Student: One phenylalanine stands out at this site, on a strand among valines, with helices nearby. It belongs to a SWIM-type domain-containing protein from Thermogladius, and the binder is a nanobody, numbered sequentially along its chain.

Target: MSTAGYCSARDSIRKVLEVSKTVGVVDEQALRRFVKVNVQGADLNTWVYMGPSGDYVIVPGVFCSCSDFTIRVVGRREKCYCKHLVEQVLSEKRGLYRVVDLGSFDEYVKILNEVFTQNLTSTLRKKLYTR

Starting binder: QVQLQESGGGLVQPGGSLRLSCAASGDGFIIILMGWYRQAPGHQRELVAVKFLGGGTAYTESVKGRFTISRDNARKMVYLQMNSLKPEDTAVYYCNAYVLRLRRGRLYLYEYWGQGTQVTVSS

Computed backbone of the complex, before any changes:
């Protein structure tokens, strides 16, 4: 993702990594809300934050579908990252995330559509809660 | 409003190589996924390769190790390097993209397809 004004994707990655190294107190409950999503064993560099206010798609260091990122980073170009991008890095470093391996690419696209249209992916939540 | 333009198809001998290109035209959108599907006569369209924003990839099993997908996010391009081509790779190859656009403070997801480019591998 390229921004013509305030931050490029490279700048976003750099700032997220810098902030993640200096974060002192972190809500570890929030770090447990991250899910890494693979498809038939392939790593698509796709994560989902499953939070109390909604579910967000995350591309590490680059993109989050939350309203803060959408409005202030993408729309208004006021900043380079949201808190969820920093939390994703910390969740990954501390091993606090879960992994889901989807059976098909169709299912992966369905999850993305649910997040973007409903701010909630019942498909992914169902997989995590039903074995 | 987003258009996908494919190029690079053609006729090659088995063992040969081709490089497909796909350009997405326009501004004001984020391409979250770009990739390639293919369809041979009498078959359903199938995924070949996809590249997610930020570097994730997936390939159908029959092309792993032979095909490489890459992306130039700045130019909104996706490429498919096809090496060691086989007759069974003969198909129309379609560029596919999932695109986010900001409208009235909200992101909307749209799917776009190219017109297809023929790849023929003949002995």
């Amino acid at each position: 993702m390229s921004t013509a004004g305030y931050c490029s994707a490279r700048d976003s990655i750099r700032k997220v990594l810098e902030v993640s190294k200096t974060v002192g107190v972190v809500d570890e409950q929030a770090l447990r809300r991250f899910v890494k999503v693979n498809v038939q064993g392939a790593d698509l560099n796709t994560w989902v934050y499953m939070g109390p206010s909604g579910d967000y798609v995350i591309v590490p260091g680059v993109f989050c579908s939350c309203s803060d990122f959408t409005i202030r980073v993408v729309g208004r170009r006021e900043k380079c990252y949201c808190k969820h991008l920093v939390e994703q890095v910390l969740s990954e470093k501390r091993g606090l995330y879960r992994v889901v391996d989807l059976g098909s690419f169709d299912e992966y696209v369905k999850i993305l559509n649910e997040v973007f249209t409903q701010n909630l992916t019942s498909t992914l939540r169902k997989k995590l809660y039903t074995r | 409003q987003v258009q996908l333009q494919e190029s690079g198809g053609g006729l090659v001998q088995p063992g040969g190589s081709l490089r497909l290109s796909c350009a997405a035209s326009g501004d004001g959108f984020i391409i979250i996924l770009m990739g390639w599907y293919r369809q041979a006569p009498g078959h359903q369209r199938e995924l070949v390769a996809v590249k997610f924003l930020g570097g994730g990839t997936a390939y159908t099993e029959s092309v792993k190790g032979r095909f490489t997908i890459s992306r130039d996010n700045a130019r909104k391009m996706v490429y498919l390097q096809m090496n060691s081509l086989k007759p069974e790779d003969t198909a129309v190859y379609y560029c596919n993209a999932y695109v986010l656009r900001l409208r009235r403070g909200r992101l909307y997801l749209y799917e776009y397809w190219g017109q297809g480019t023929q790849v023929t591998v003949s002995s």

Tutor: That is the target's Phe63. All the structures and binding effects here are computed estimates, untested by experiment.

Student: In the binder's CDR3, Leu100 rests against the target's Phe63 and Phe116. Does the L100Y variant lose predicted affinity?

Tutor: Yes, it does. No reliable pose emerges, but a rigid tyrosine may fit poorly beside those two rings.

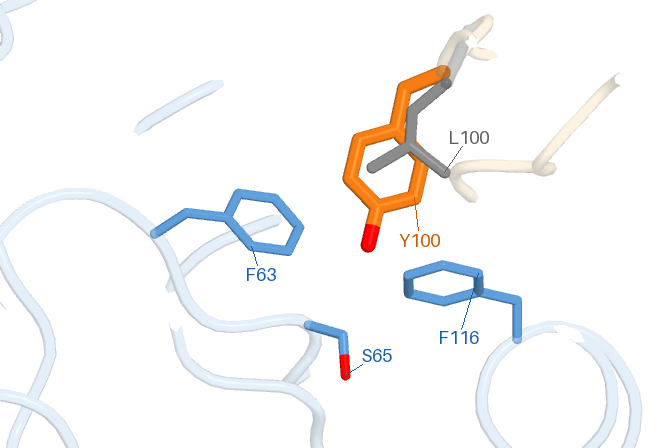
L100Y near Phe63 and Phe116, with the old side chain gray, the new one orange and target residues blue. In every panel, a dashed line is a polar contact in that particular model; only those that persist from model to model count as bonds in the text.

Student: CDR2's Gly56 grazes the target's Asp43, Leu44 and Asn45, while CDR3's Leu107 contacts Phe63 and Thr70. Is G56F+L107F predicted to be the better binder?

Tutor: No, predicted worse. Both substitutions add bulk, but the pose is uncertain and neither can be singled out.

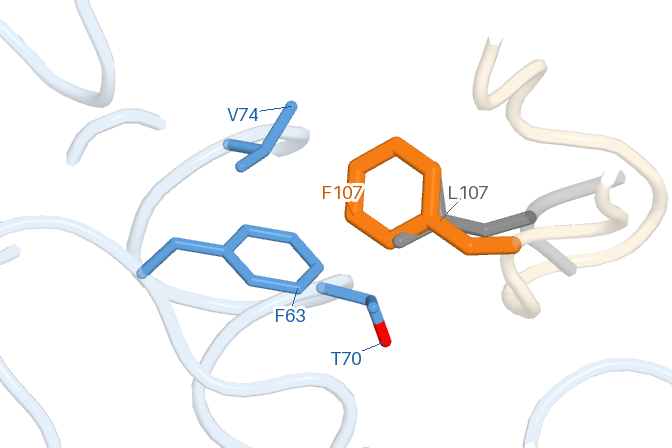
L107F beside the target's Phe63, Thr70 and Val74.

Student: Gly54 in CDR2 hydrogen-bonds through its backbone to the target's Asn45. Does G54M make a weaker binder?

Tutor: Yes, weaker in the model, with no dependable placement. Glycine may allow a backbone shape or close approach that methionine cannot.

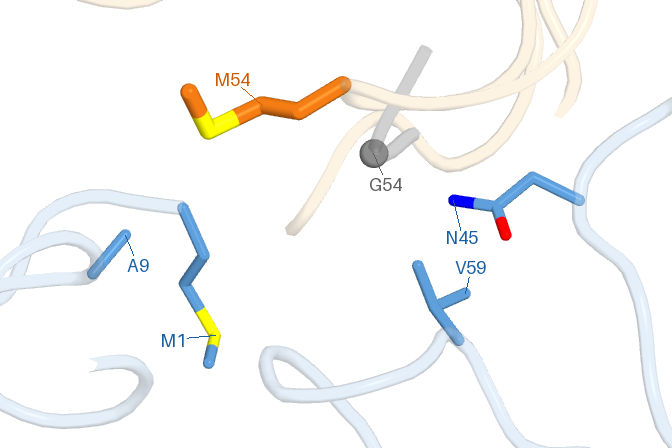
G54M overlaid on the baseline pose, near the target's Met1, Asn45 and Val59.

Student: CDR1's Ile30 touches the target's Val74, and CDR3's Tyr98 touches Val109. Is the interaction likely to be reinforced by I30R+Y98F?

Tutor: No, likely undermined. One substitution brings charge toward a nonpolar contact and the other removes a hydroxyl, but the modelled complex is too uncertain to say which matters.

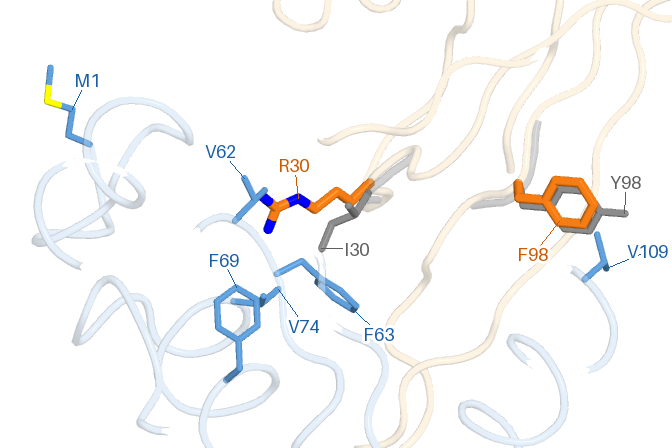
I30R+Y98F with the target's Phe63, Val74 and Val109.

Student: Gly55 in CDR2 only brushes the target's Asn45. Does the G55T variant lose affinity?

Tutor: Yes, the prediction is a loss. The binding geometry is unresolved, though branched threonine could restrict a turn that needs flexibility.

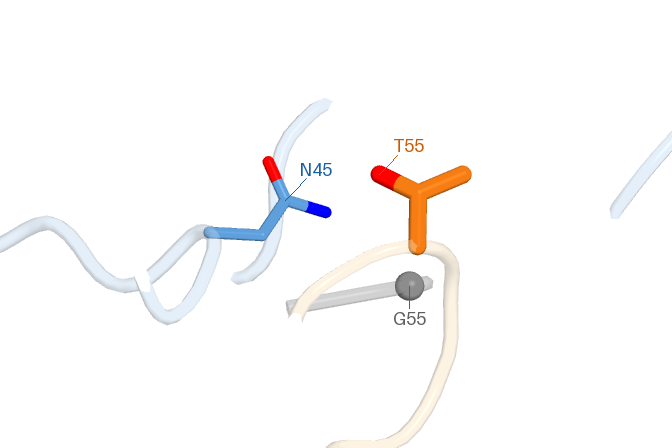
G55T next to the target's Asn45.

Student: CDR1's Leu33 lies against the target's Phe105 and Tyr108, and CDR2's Leu53 against Val62. Is L33M+L53K predicted to bind better?

Tutor: No, worse, and without a trustworthy pose. Lysine may be unwelcome beside valine, but the methionine could also contribute.

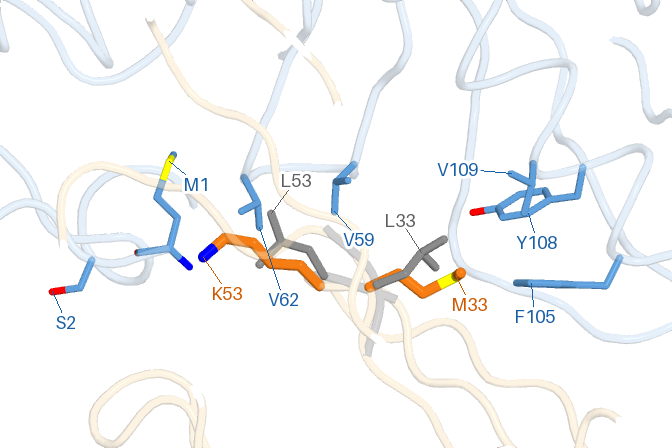
L33M+L53K overlaid on the baseline pose, with the target's Val62, Phe105 and Tyr108.

Student: Does L33S alone, at that same contact with Phe105 and Tyr108, weaken binding?

Tutor: Yes, it is expected to. The model settles on no clear arrangement; small, polar serine presumably covers those rings less well than leucine.

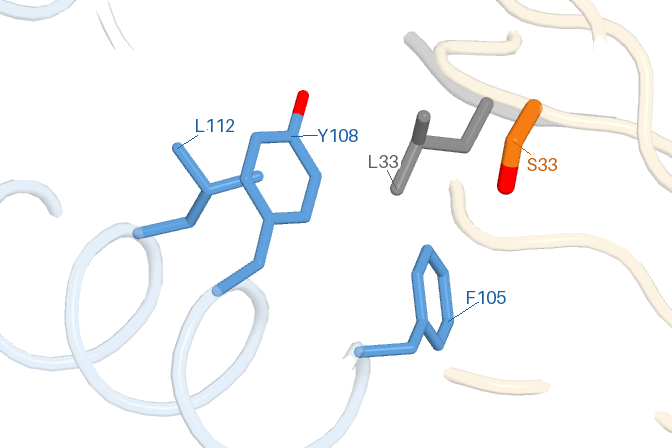
L33S with the target's Phe105, Tyr108 and Leu112.

Student: Back to the binder's Leu100, beside Phe63 and Phe116. Is L100F likely to reinforce the interaction?

Tutor: No, likely to undermine it, again with an uncertain pose. Since phenylalanine also fares worse, tyrosine's hydroxyl is probably not the whole problem.

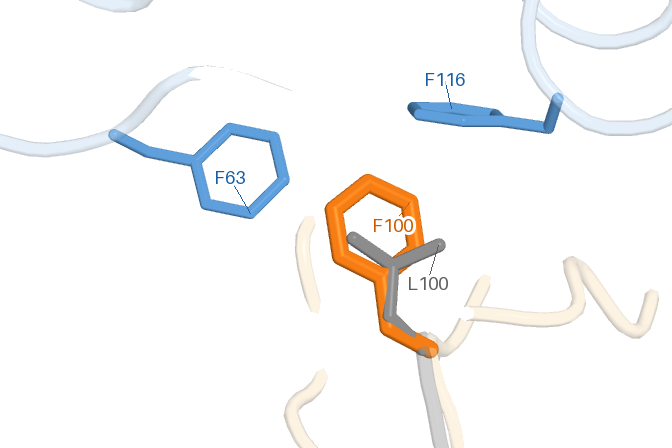
L100F alongside the target's Phe63 and Phe116.

Student: Arg106 in CDR3 hydrogen-bonds to the backbone of the target's Thr117. Does the R106F variant lose affinity?

Tutor: No, predicted affinity is roughly preserved. Phenylalanine's side chain cannot make that bond, so it may be dispensable, though the pose is unreliable. The starting design remains the baseline.

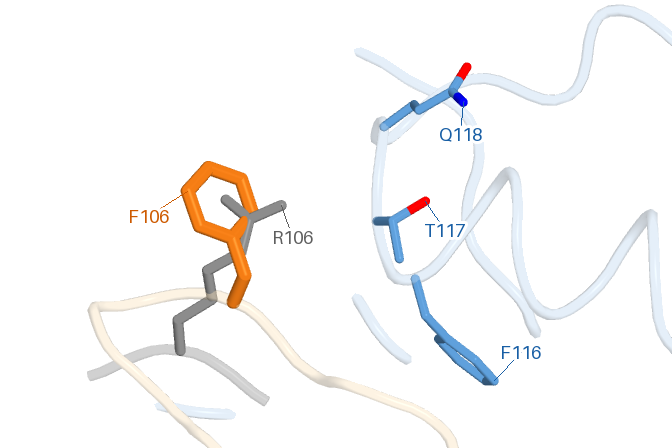
R106F near the target's Phe116, Thr117 and Gln118.

Student: Ala58 in CDR2 scarcely reaches the target's Ala42 and Leu44. Is A58Y predicted to be the better binder?

Tutor: Yes, far better, and it becomes the baseline. Tyr58 packs against the target's Val39 and hydrogen-bonds to Gln40. The binder's Phe52 also trades contacts with Thr46 and Val59 for Phe105. Tyrosine probably bridges a gap alanine leaves open, offering both a ring and a polar tip.

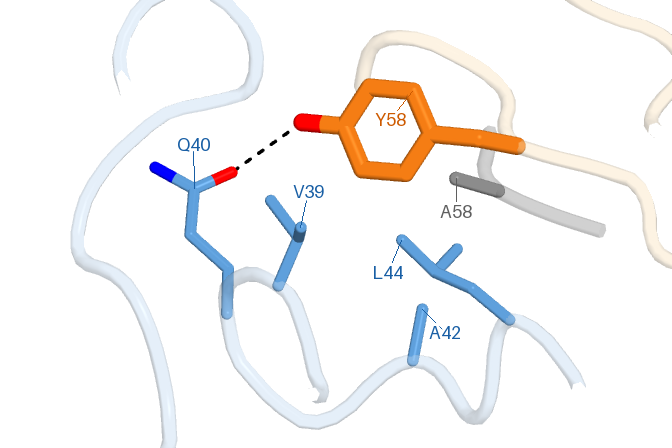
A58Y with the target's Val39, Gln40, Ala42 and Leu44.

Student: On this baseline, does L100M, replacing the leucine against Phe63 and Phe116, make a weaker binder?

Tutor: Yes, much weaker by prediction, with no convincing pose. Flexible methionine and both aromatics fall short, which suggests that leucine's compact, branched shape matters beyond its hydrophobicity.

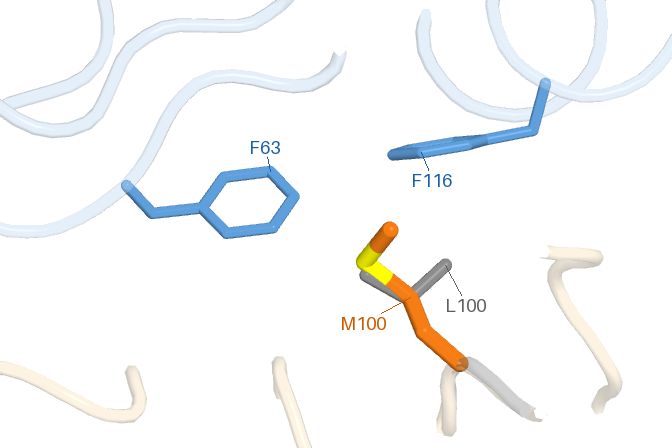
L100M overlaid on the baseline pose, beside the target's Phe63 and Phe116.

Student: Leu102 in CDR3 leans on the target's Val74. Is the interaction likely to be reinforced by L102T?

Tutor: No, likely undermined. Threonine only skims Thr70 and Val74, while the binder's Ile30 loses Val74 and Leu107 loses Thr70. Its Phe52 also shifts from Phe105 to Asn45, Thr46 and Val59. The shorter side chain seems to loosen the hold on the helix carrying Val74.

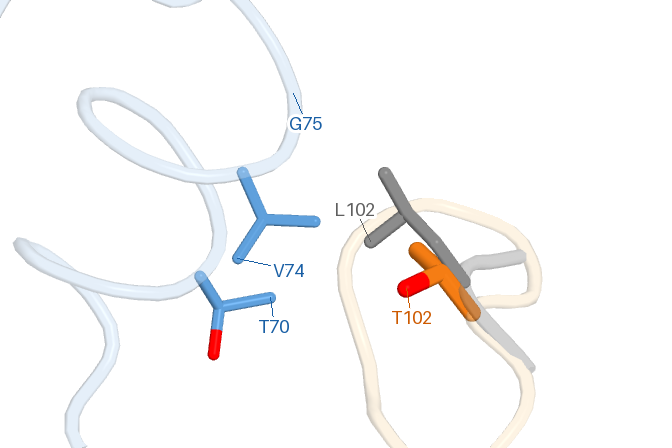
L102T with the target's Thr70, Val74 and Gly75.

Student: CDR1's Ile32 hardly meets the target's Phe116, and CDR3's Tyr98 sits against Val109. Does the I32F+Y98R variant lose affinity?

Tutor: No, it gains a great deal in the prediction, and both substitutions enter the baseline. Phe32 nestles among the target's Val57, Val59, Phe63 and Leu112, while Arg98 keeps the Val109 contact. The binder's Tyr58 picks up Phe105, and Leu109 leaves Asn113. Filling a hydrophobic hollow is a plausible explanation, but neither substitution is tried alone, so the credit stays with the pair.

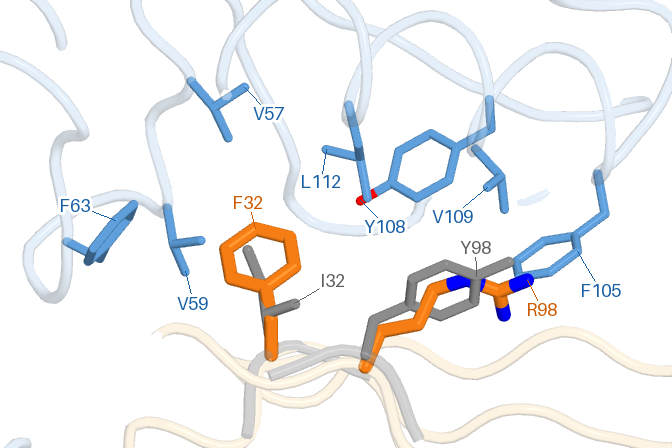
I32F+Y98R among the target's Val57, Val59, Phe63, Val109 and Leu112.

Student: The binder's Leu53 now touches the target's Met1, Val59, Val62 and Phe63. Is L53R predicted to be the better binder?

Tutor: No, predicted far worse. Arginine retains only Val62, and the binder's Leu33 loses Tyr108, although Tyr58 gains Ala42. This nonpolar patch probably disfavors charge, which also fits the earlier lysine variant.

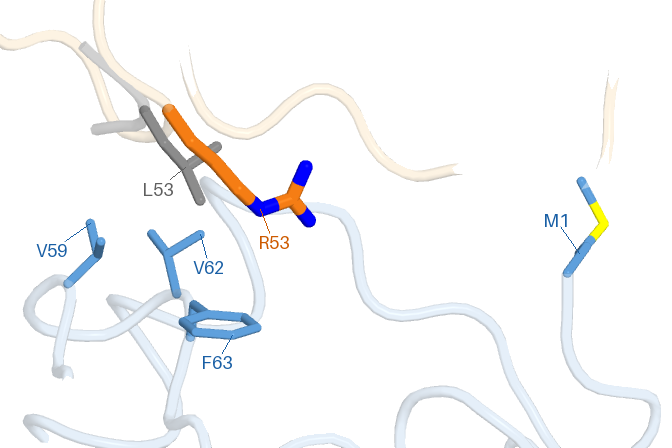
L53R with the target's Met1, Val59, Val62 and Phe63.

Student: Phe52 in CDR2 contacts the target's Leu44, Phe105 and Tyr108. Does F52L make a weaker binder?

Tutor: No, a stronger one in the model, so it is kept. Leucine holds Leu44 and Tyr108 but gives up Phe105, and the binder's Leu33 loses Tyr108. Those losses do not explain the gain; perhaps a smaller side chain sits more easily here.

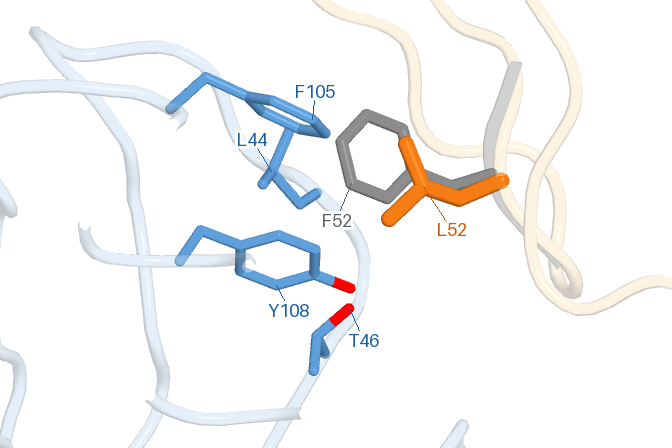
F52L with the target's Leu44, Thr46, Phe105 and Tyr108.

Student: Which design is best overall?

Tutor: The one carrying I32F+F52L+A58Y+Y98R. It is predicted to bind far better than the start, and its interface is modelled with confidence.

Final binder: QVQLQESGGGLVQPGGSLRLSCAASGDGFIIFLMGWYRQAPGHQRELVAVKLLGGGTYYTESVKGRFTISRDNARKMVYLQMNSLKPEDTAVYYCNARVLRLRRGRLYLYEYWGQGTQVTVSS

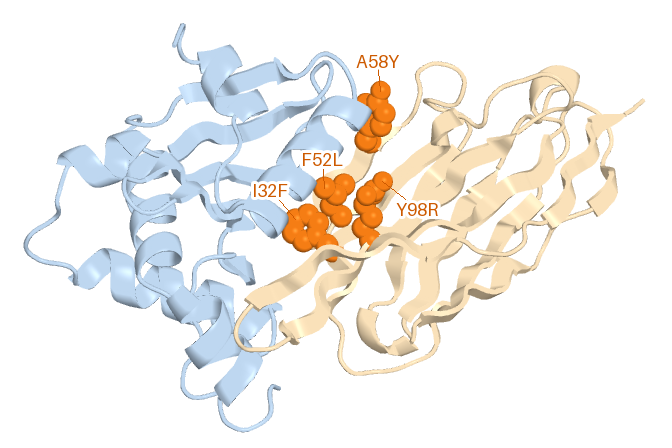
The final complex, with the target pale blue, the binder pale orange and side chains that differ from the start as orange spheres.

Student: So what does this target want from a binder?

Tutor: The predictions favor nonpolar side chains of well-matched shape. Around the target's Phe63, that means binder leucines at 53, 100 and 107, plus Phe32 reaching toward Val57, Val59 and Leu112, though Phe32 is supported only together with Arg98. The binder's Ile30 and Leu102 hold Val74, its Leu109 meets Leu112 and Phe116, and its Leu33, Leu47 and Val50 cover Phe105.

Toward the target's loop, they favor leucine at binder position 52, glycines at 54 and 55, and tyrosine at 58 for packing on Val39 and bonding to Gln40. They argue against positive charge at 53, small polar residues at 33 or 102, and aromatics or methionine in place of Leu100.